The binder covers a surface of phosphoribosylanthranilate isomerase that is built almost entirely from loops. Glycine-rich stretches leave backbone exposed there, while serines, arginines and a tyrosine offer polar partners nearby. The target comes from Alphaproteobacteria, and the sequence used may be one domain of the protein.

Target sequence: MTAIKPDFITFTGADDGTRTEELLAFAGRHPKTEFGILFSASRAGTSRYPTLSWIRDVPRSLRLAAHVCGSWAATLAERGEQAEVEALIGGFQRVQINVGRAPQDLGPLVSFAARLGVDVILQSRDGNAFPAENRISWLFDASGGAGIVPSSWPHHHEDRLVGYAGGLGPSNVAQVVADLDATGAYWIDMESRVRNADDAFDLRLCDQVSRAVGL

Starting design: SAEVSPAEAARRVRHLRPFLAVLEEARRAHARTPEERARYDALVAQMRAVIAGGGRSEADRQRLRRASWEVIGLIVDPDDQELLMDVFRRFFR

Predicted structure:
Amino acid sequence: MTAIKPDFITFTGADDGTRTEELLAFAGRHPKTEFGILFSASRAGTSRYPTLSWIRDVPRSLRLAAHVCGSWAATLAERGEQAEVEALIGGFQRVQINVGRAPQDLGPLVSFAARLGVDVILQSRDGNAFPAENRISWLFDASGGAGIVPSSWPHHHEDRLVGYAGGLGPSNVAQVVADLDATGAYWIDMESRVRNADDAFDLRLCDQVSRAVGL
Amino acid sequence: SAEVSPAEAARRVRHLRPFLAVLEEARRAHARTPEERARYDALVAQMRAVIAGGGRSEADRQRLRRASWEVIGLIVDPDDQELLMDVFRRFFR
């Protein structure tokens, strides 16, 4: 059976060192691209975490996901609202909430998604590859969780969009996609393996991934 | 247990040193019970073992991954938790 391609690829970690005209040119060559932008109150302006001014300026014609970290993520998970993030995400399609412990109550995030008209992404936890709550876009991260790393990627035969992450990059993405038994829509996500030796976001590495997958 | 290339091993060690520093500060600031202190001490010992071994053992990497995630869940301060999660992503993702 022929493996299906992902619907799109998320490349996470563009920052102030990334020229936004190069992001536009890349998306023109590879239209099935999402850029994951790291949001952090405490880390903005450091490597991987762009300044707020860069976030305001990144072209909204791109497919963008806000990857929210730290106290902003904690507040969103707890209360379903956070003023600084909401002021920045106009024109973003998706919001990933990076918290160190899975929320027990998803209501705040489901309400946030509905109110802002965005899709919310959470990383699946505790060996449950894709939890039943379909108002959340679930990301399976082979590198994360309770320290039990599955020997294979979970199958996906449902009608909802799900994501796969964990150690993906130019050297392995074609094999991982070929090994996925997926009949439903999915995306793949990567961060560290599309950074060069200087830990800079590297669109040449992103290009290698897109070409290896045929997107 | 499989070993990784010297370049990958060096990358692992480079990311572990800041994680160890954040973990030791979090222990000093936030571990309130003997049980909590013991969990931090076990993680510190595992990190030091990985550093001493040059970051090559996959078995040590897996043990460190499990212990790191458990400790991240104990951290109450979101900014401290973010620092550990950032290093975790760099090391394990």

The starting design is a helical minibinder of 93 residues that meets the target mainly through its third and fourth helices. All structures are predicted, and every judgment about binding is computed from them rather than measured.

## Variant 1: E8W and M85H

Applied to the starting design, E8W and M85H are predicted to be detrimental to binding. The binder's E8, on helix 1, forms a salt bridge with target R193, and its M85, on helix 4, rests against target N98, V99 and G100. Tryptophan removes the charge, and histidine replaces a flexible chain with a polar ring. Either could matter, but the variant has no reliable pose to examine. The starting design stays.

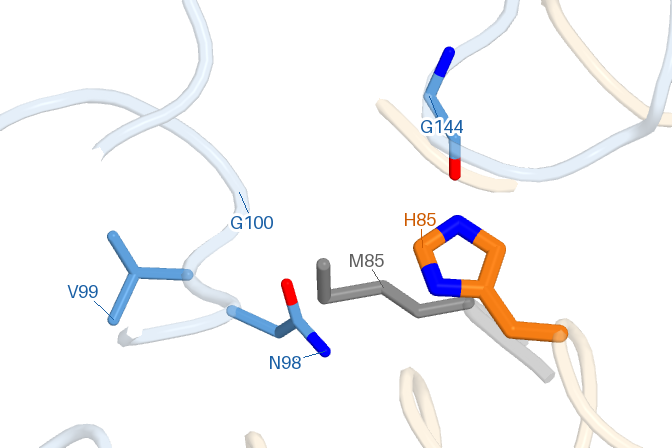
M85H beside target N98, V99 and G100, with the old side chain gray, the new one orange and target residues blue. Only one of the repeated predictions is pictured each time, with dashes for its possible hydrogen bonds; the description keeps to bonds found in a majority of the models.

## Variant 2: M85Q and R90M

Per the model, binding after M85Q and R90M moves downward. The binder's R90, on helix 4, lies close to the like charges of target R43 and R48, but also makes a salt bridge with target D199 and a hydrogen bond to the backbone of S47. Methionine can supply neither, and glutamine makes binder position 85 more polar. With no dependable complex predicted, their effects cannot be separated, and both are dropped.

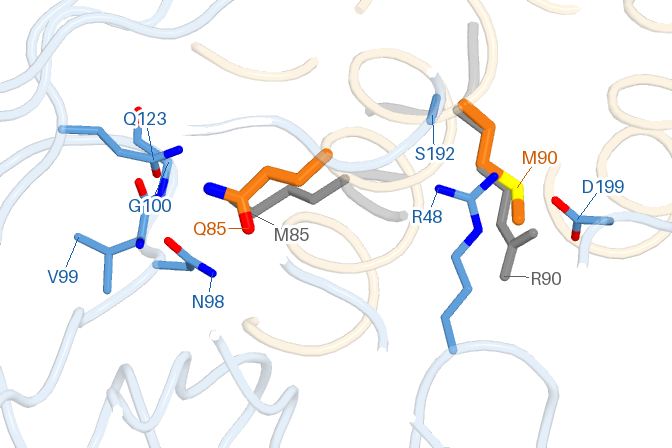
R90M and M85Q among target residues including R48, D199, N98 and G100.

## Variant 3: A29K and G73L

Relative to the starting design, A29K and G73L seem in the model to strongly favor complex formation. Binder position 29, on helix 1, has no lasting target contact before or after. On helix 3, L73 keeps the glycine's backbone hydrogen bond to target R101 and adds packing against G100, whose lack of a side chain lets leucine approach closely.

The pose also shifts. Binder R65 moves from target S143 to I148, P78 gains target G70, and D79 gains S42. Binder E8 and W69 lose their contacts with target R193 and R125, respectively. Leucine is a plausible cause, though it is not tested alone. This becomes the best design so far.

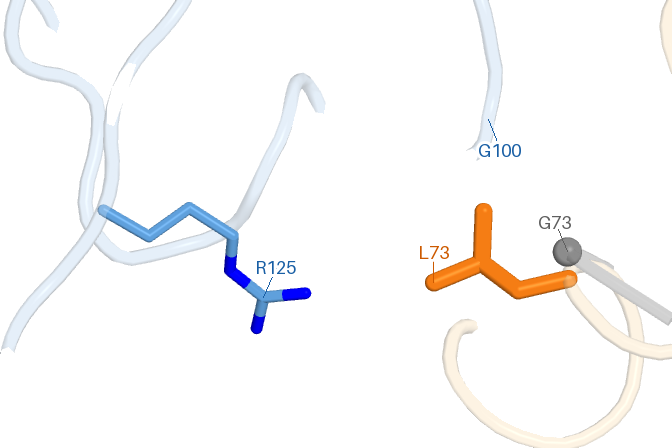
G73L near target G100 and R125, with the old binder laid onto the new pose.

## Variant 4: D86L and R90M

With D86L and R90M, predicted affinity falls sharply. On binder helix 4, D86 loses its salt bridge with target R43, and the leucine leans on target R48 instead. M90 removes a positive charge near R43 but finds no stable contact, and binder D79 loses its hydrogen bond and packing with target S71. An arginine-rich patch probably suits aspartate better than leucine. Neither substitution is kept.

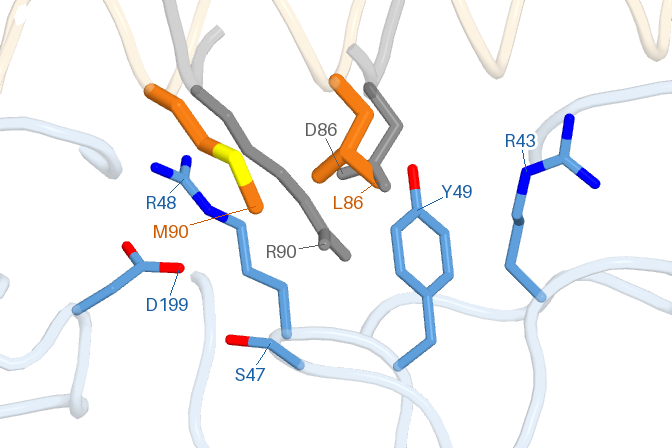
D86L and R90M facing target R43, S47, R48, Y49 and D199.

## Variant 5: L74F and D79R

With L74F and D79R applied, modelled binding is greatly reduced. The binder's L74, on helix 3, only grazes target R101, whereas D79, on helix 4, sits against target S42 and S71 and hydrogen-bonds to both the side chain and backbone of S71. Long, positive arginine is unlikely to reproduce that close fit, though the bulkier phenylalanine may contribute. No convincing pose emerges, and the pair is discarded.

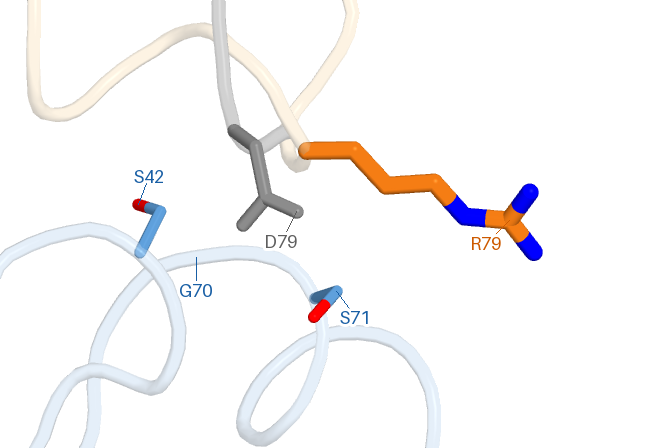
D79R beside target S42, G70 and S71.

## Variant 6: L74V and E82R

L74V and E82R are predicted to be highly detrimental to binding. Valine shortens a binder residue at the interface's margin. The binder's E82, on helix 4, is far more engaged, hydrogen-bonding to target S40, S42 and Y49 and lying against R43, Y49, C69 and G70. Arginine would bring extra length and a positive charge next to R43, which may explain why the model cannot place the variant reliably. The best design so far stands.

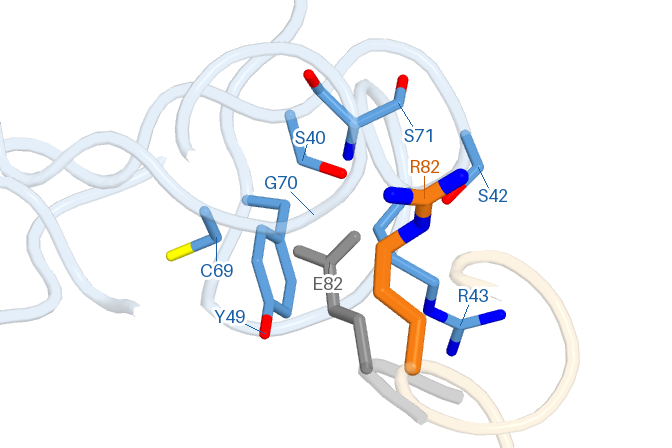
E82R near target S40, S42, R43 and Y49, with the variant laid onto the earlier design's pose.

## Variant 7: Q81H and E82Y

Per the model, binding after Q81H and E82Y moves steeply downward. The binder's Q81, on helix 4, just brushes target G100, so histidine has little contact to disrupt. Tyrosine puts a large ring where binder E82 fits among target hydroxyl groups. Crowding is a reasonable inference, but there is no trustworthy pose to confirm it. Both are rejected.

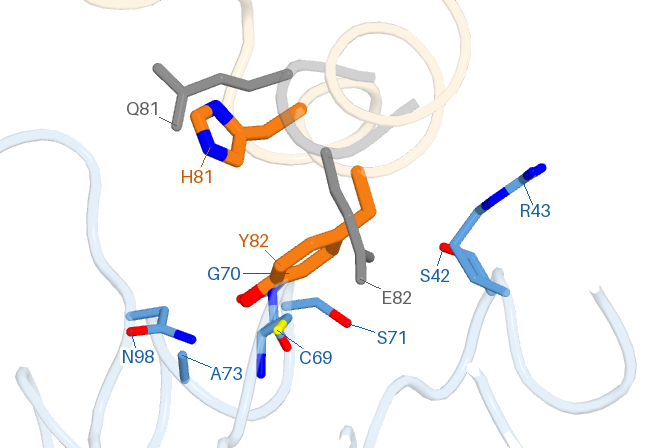
E82Y and Q81H near target S42, R43, C69 and G70, with the variant laid onto the earlier design's pose.

## Variant 8: R66V and E82Y

Relative to the best design so far, R66V and E82Y seem in the model to strongly disfavor complex formation. The binder's R66, on helix 3, packs against target I148, which short valine may not reach. Again the pose is uncertain and the variant is set aside. Tyrosine at binder position 82 has now fared badly with different partners, making it the likelier cause.

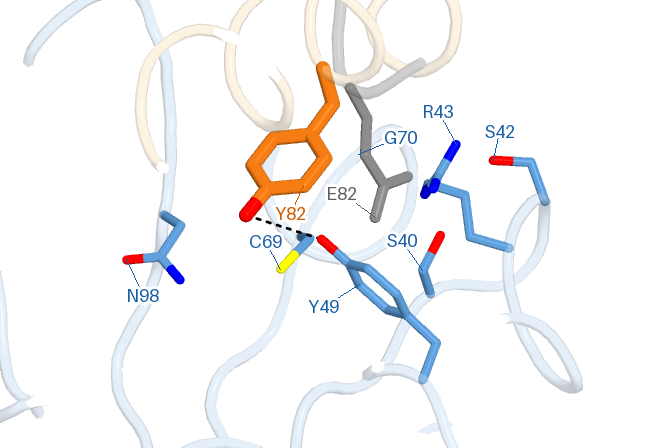
E82Y among target residues including S40, S42, R43 and Y49.

## Variant 9: R65K and E82N

With R65K and E82N, predicted affinity rises. The binder's K65 lies against target I148 much as arginine did. N82 retains hydrogen bonds to target S40 and Y49 and packing on G70, while giving up the other contacts of glutamate. A compact, neutral amide may sit more comfortably in this polar niche, although lysine could share the credit. Both substitutions are carried forward.

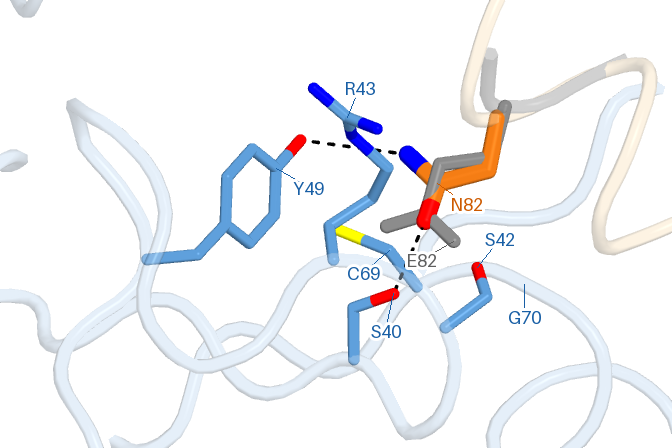
E82N beside target S40, S42, R43, Y49, C69 and G70.

## Variant 10: Q62E and N82E

With Q62E and N82E applied, binding is expected to be reduced. On binder helix 3, position 62 loses its faint touch on target I148. Binder E82 recovers its former network, including the hydrogen bond to target S42 and packing on R43 and C69. The contacts do not explain the decline, and a richer network evidently need not mean a better prediction. N82 and Q62 remain.

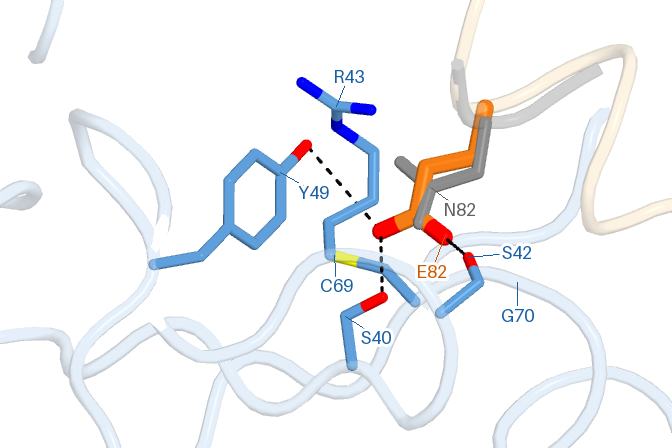
N82E beside target S40, S42, R43, Y49, C69 and G70.

## Variant 11: V50I and N82E

Applied to this binder, V50I and N82E are predicted to be very detrimental to binding. Binder position 50, on helix 2, makes no regular target contact in either form. E82 hydrogen-bonds to target S40 and S42 but misses Y49. Binder D79 loses its packing on target S42 and S71, and L83 leaves target R43.

New links from binder E36 to target R101 and from binder W69 to the target's G144 backbone apparently do not compensate. The variant is dropped, and the return to glutamate has now lost in different company, which supports asparagine.

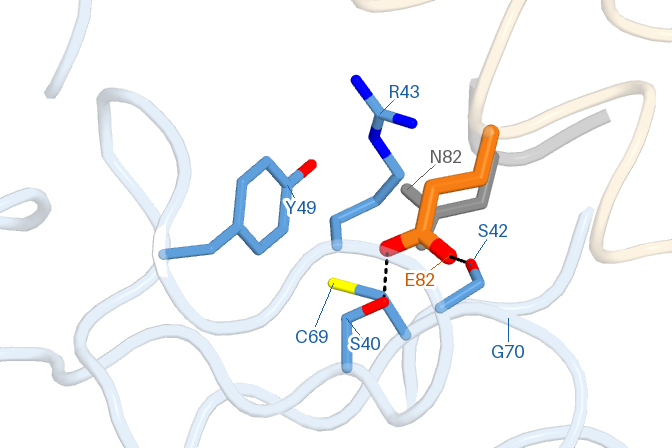
N82E among target residues including S40, S42, R43 and G70.

## Variant 12: N82S and L83R

Per the model, binding after N82S and L83R moves downward. Binder S82 loses the hydrogen bonds to target S40 and Y49 and only skims C69 and G70, suggesting that serine is too short. Binder R83 packs on target R43 as leucine did, but carries a like charge.

The pose shifts, giving binder D86 a hydrogen bond to target Y49 while separating binder R66 and R89 from target I148 and R48. Neither substitution is retained.

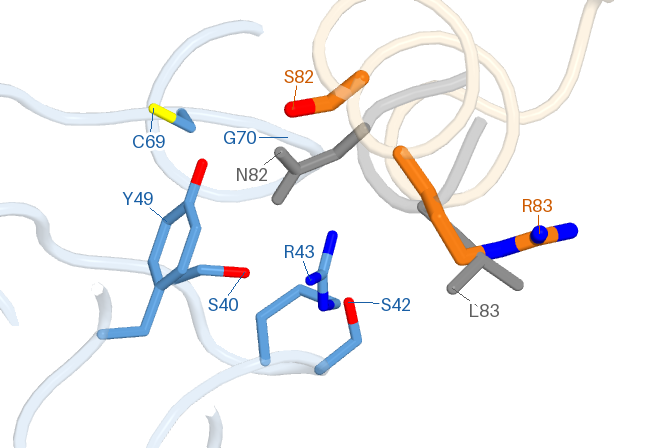
N82S and L83R near target S40, S42, R43 and Y49.

## Variant 13: Q81L and L83E

Relative to the best design so far, Q81L and L83E seem in the model to heavily disfavor complex formation. Leucine replaces a binder glutamine that scarcely reaches target G100. Glutamate at binder position 83 might be expected to pair with target R43, yet no credible pose results. Leucine's nonpolar packing against that arginine may matter more than charge, though Q81L could also be responsible. Both are discarded.

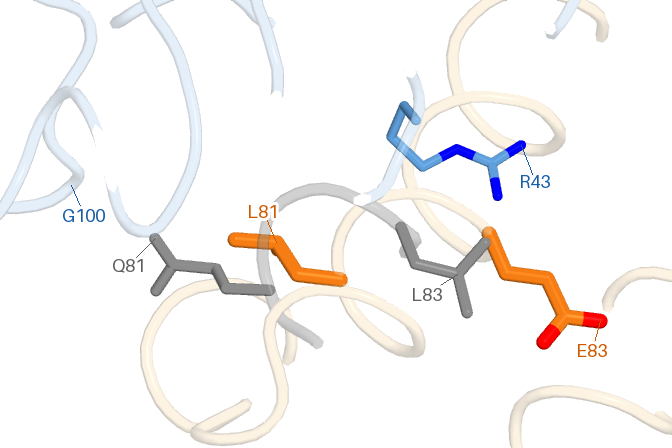
Q81L and L83E near target G100 and R43, with the variant laid onto the earlier design's pose.

## Variant 14: F88M and R90V

With F88M and R90V, computed affinity falls steeply. On binder helix 4, the F88 ring rests on target A146, which methionine hardly meets, and V90 makes only glancing contact with target R48. The pose shifts: binder D86 gains a hydrogen bond to target Y49, but N82 loses its bond to target S40 and R93 leaves target D199. Removing the like charge at binder position 90 again accompanies a loss, and the pair is rejected.

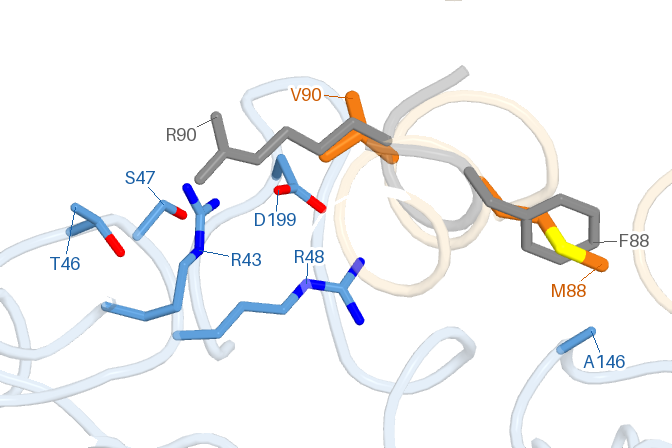
R90V and F88M with target residues including R43, R48, A146 and D199.

## Variant 15: V76P and M85Q

With V76P and M85Q applied, modelled binding is enhanced. Neither binder position has a persistent target contact before or after, although binder W69 gains a hydrogen bond to the backbone of target G144. Proline may stiffen the binder's loop between helices 3 and 4, but the contacts do not establish a cause. M85Q, part of a losing pair in variant 2, is tolerated now that it lies clear of the target. Both are carried forward.

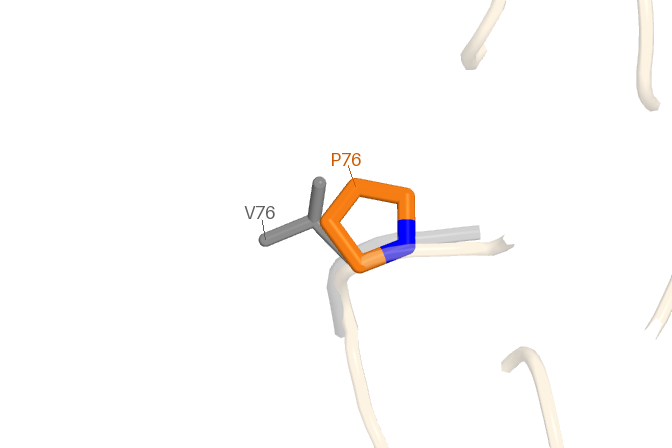
V76P, with no target residue close enough to be drawn.

## Variant 16: R66M and P78M

R66M and P78M are predicted to be detrimental to binding. Binder M66 keeps contact with target I148 and adds S143. At the start of binder helix 4, M78 retains target G70 and A74 but trades S71 for V99. Proline's compact ring may fit better and help define the helix's first turn, though neither substitution is isolated. Both are dropped.

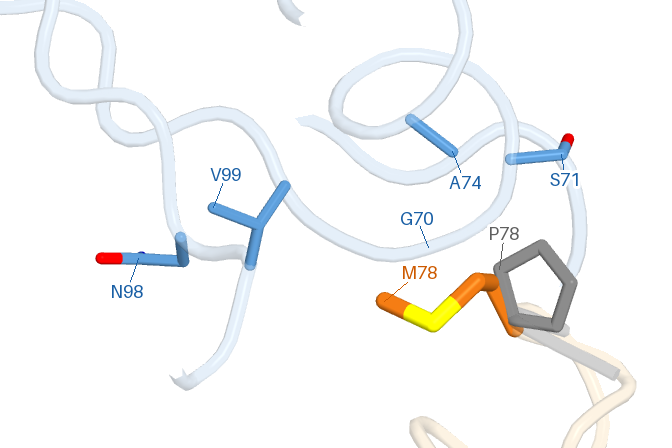
P78M beside target G70, S71, A74, N98 and V99.

## The resulting design

The best design overall is variant 15, which carries A29K, R65K, G73L, V76P, E82N and M85Q. It is predicted to bind far better than the starting design, with a confidently modelled interface.

Final design: SAEVSPAEAARRVRHLRPFLAVLEEARRKHARTPEERARYDALVAQMRAVIAGGGRSEADRQRLKRASWEVILLIPDPDDQNLLQDVFRRFFR

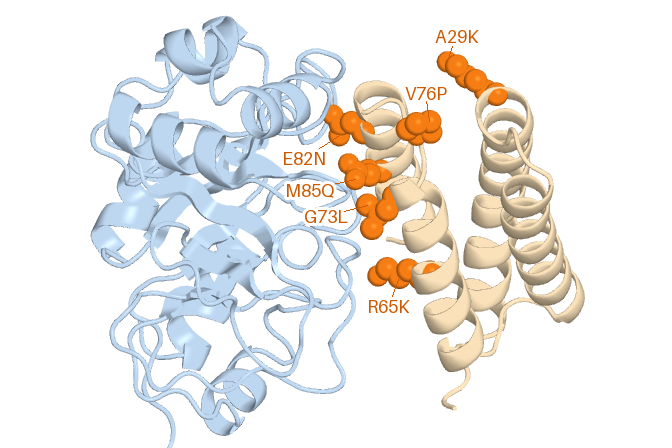
The whole final complex, with the target pale blue, the binder pale orange and the side chains that differ from the start as orange spheres.

## What the target wants

The predictions favor close, polar complementarity along binder helix 4. This means a compact P78 against target G70, S71 and A74, a short acidic D79 bonding to target S71, and an N82 amide reaching target S40 and Y49. Target R43 is best met by nonpolar L83 and acidic D86, and target A146 by aromatic F88. The binder's terminal R93 adds contacts with target A197 and D199.

On binder helix 3, the favored design lays the long chains of K65 and R66 against target I148, sets W69 along the target's S143 to A146 loop, and pairs E70 with target R125. Leucine at binder position 73 and proline at 76 accompany predicted gains, though every substitution was tested with a partner.

The predictions argue against bulky, positive or very short side chains at binder position 82, and more mildly against glutamate there. They also discourage arginine at 79, either charge at 83, loss of the acid at 86, and nonpolar replacements for R90, despite its positively charged neighbors on the target.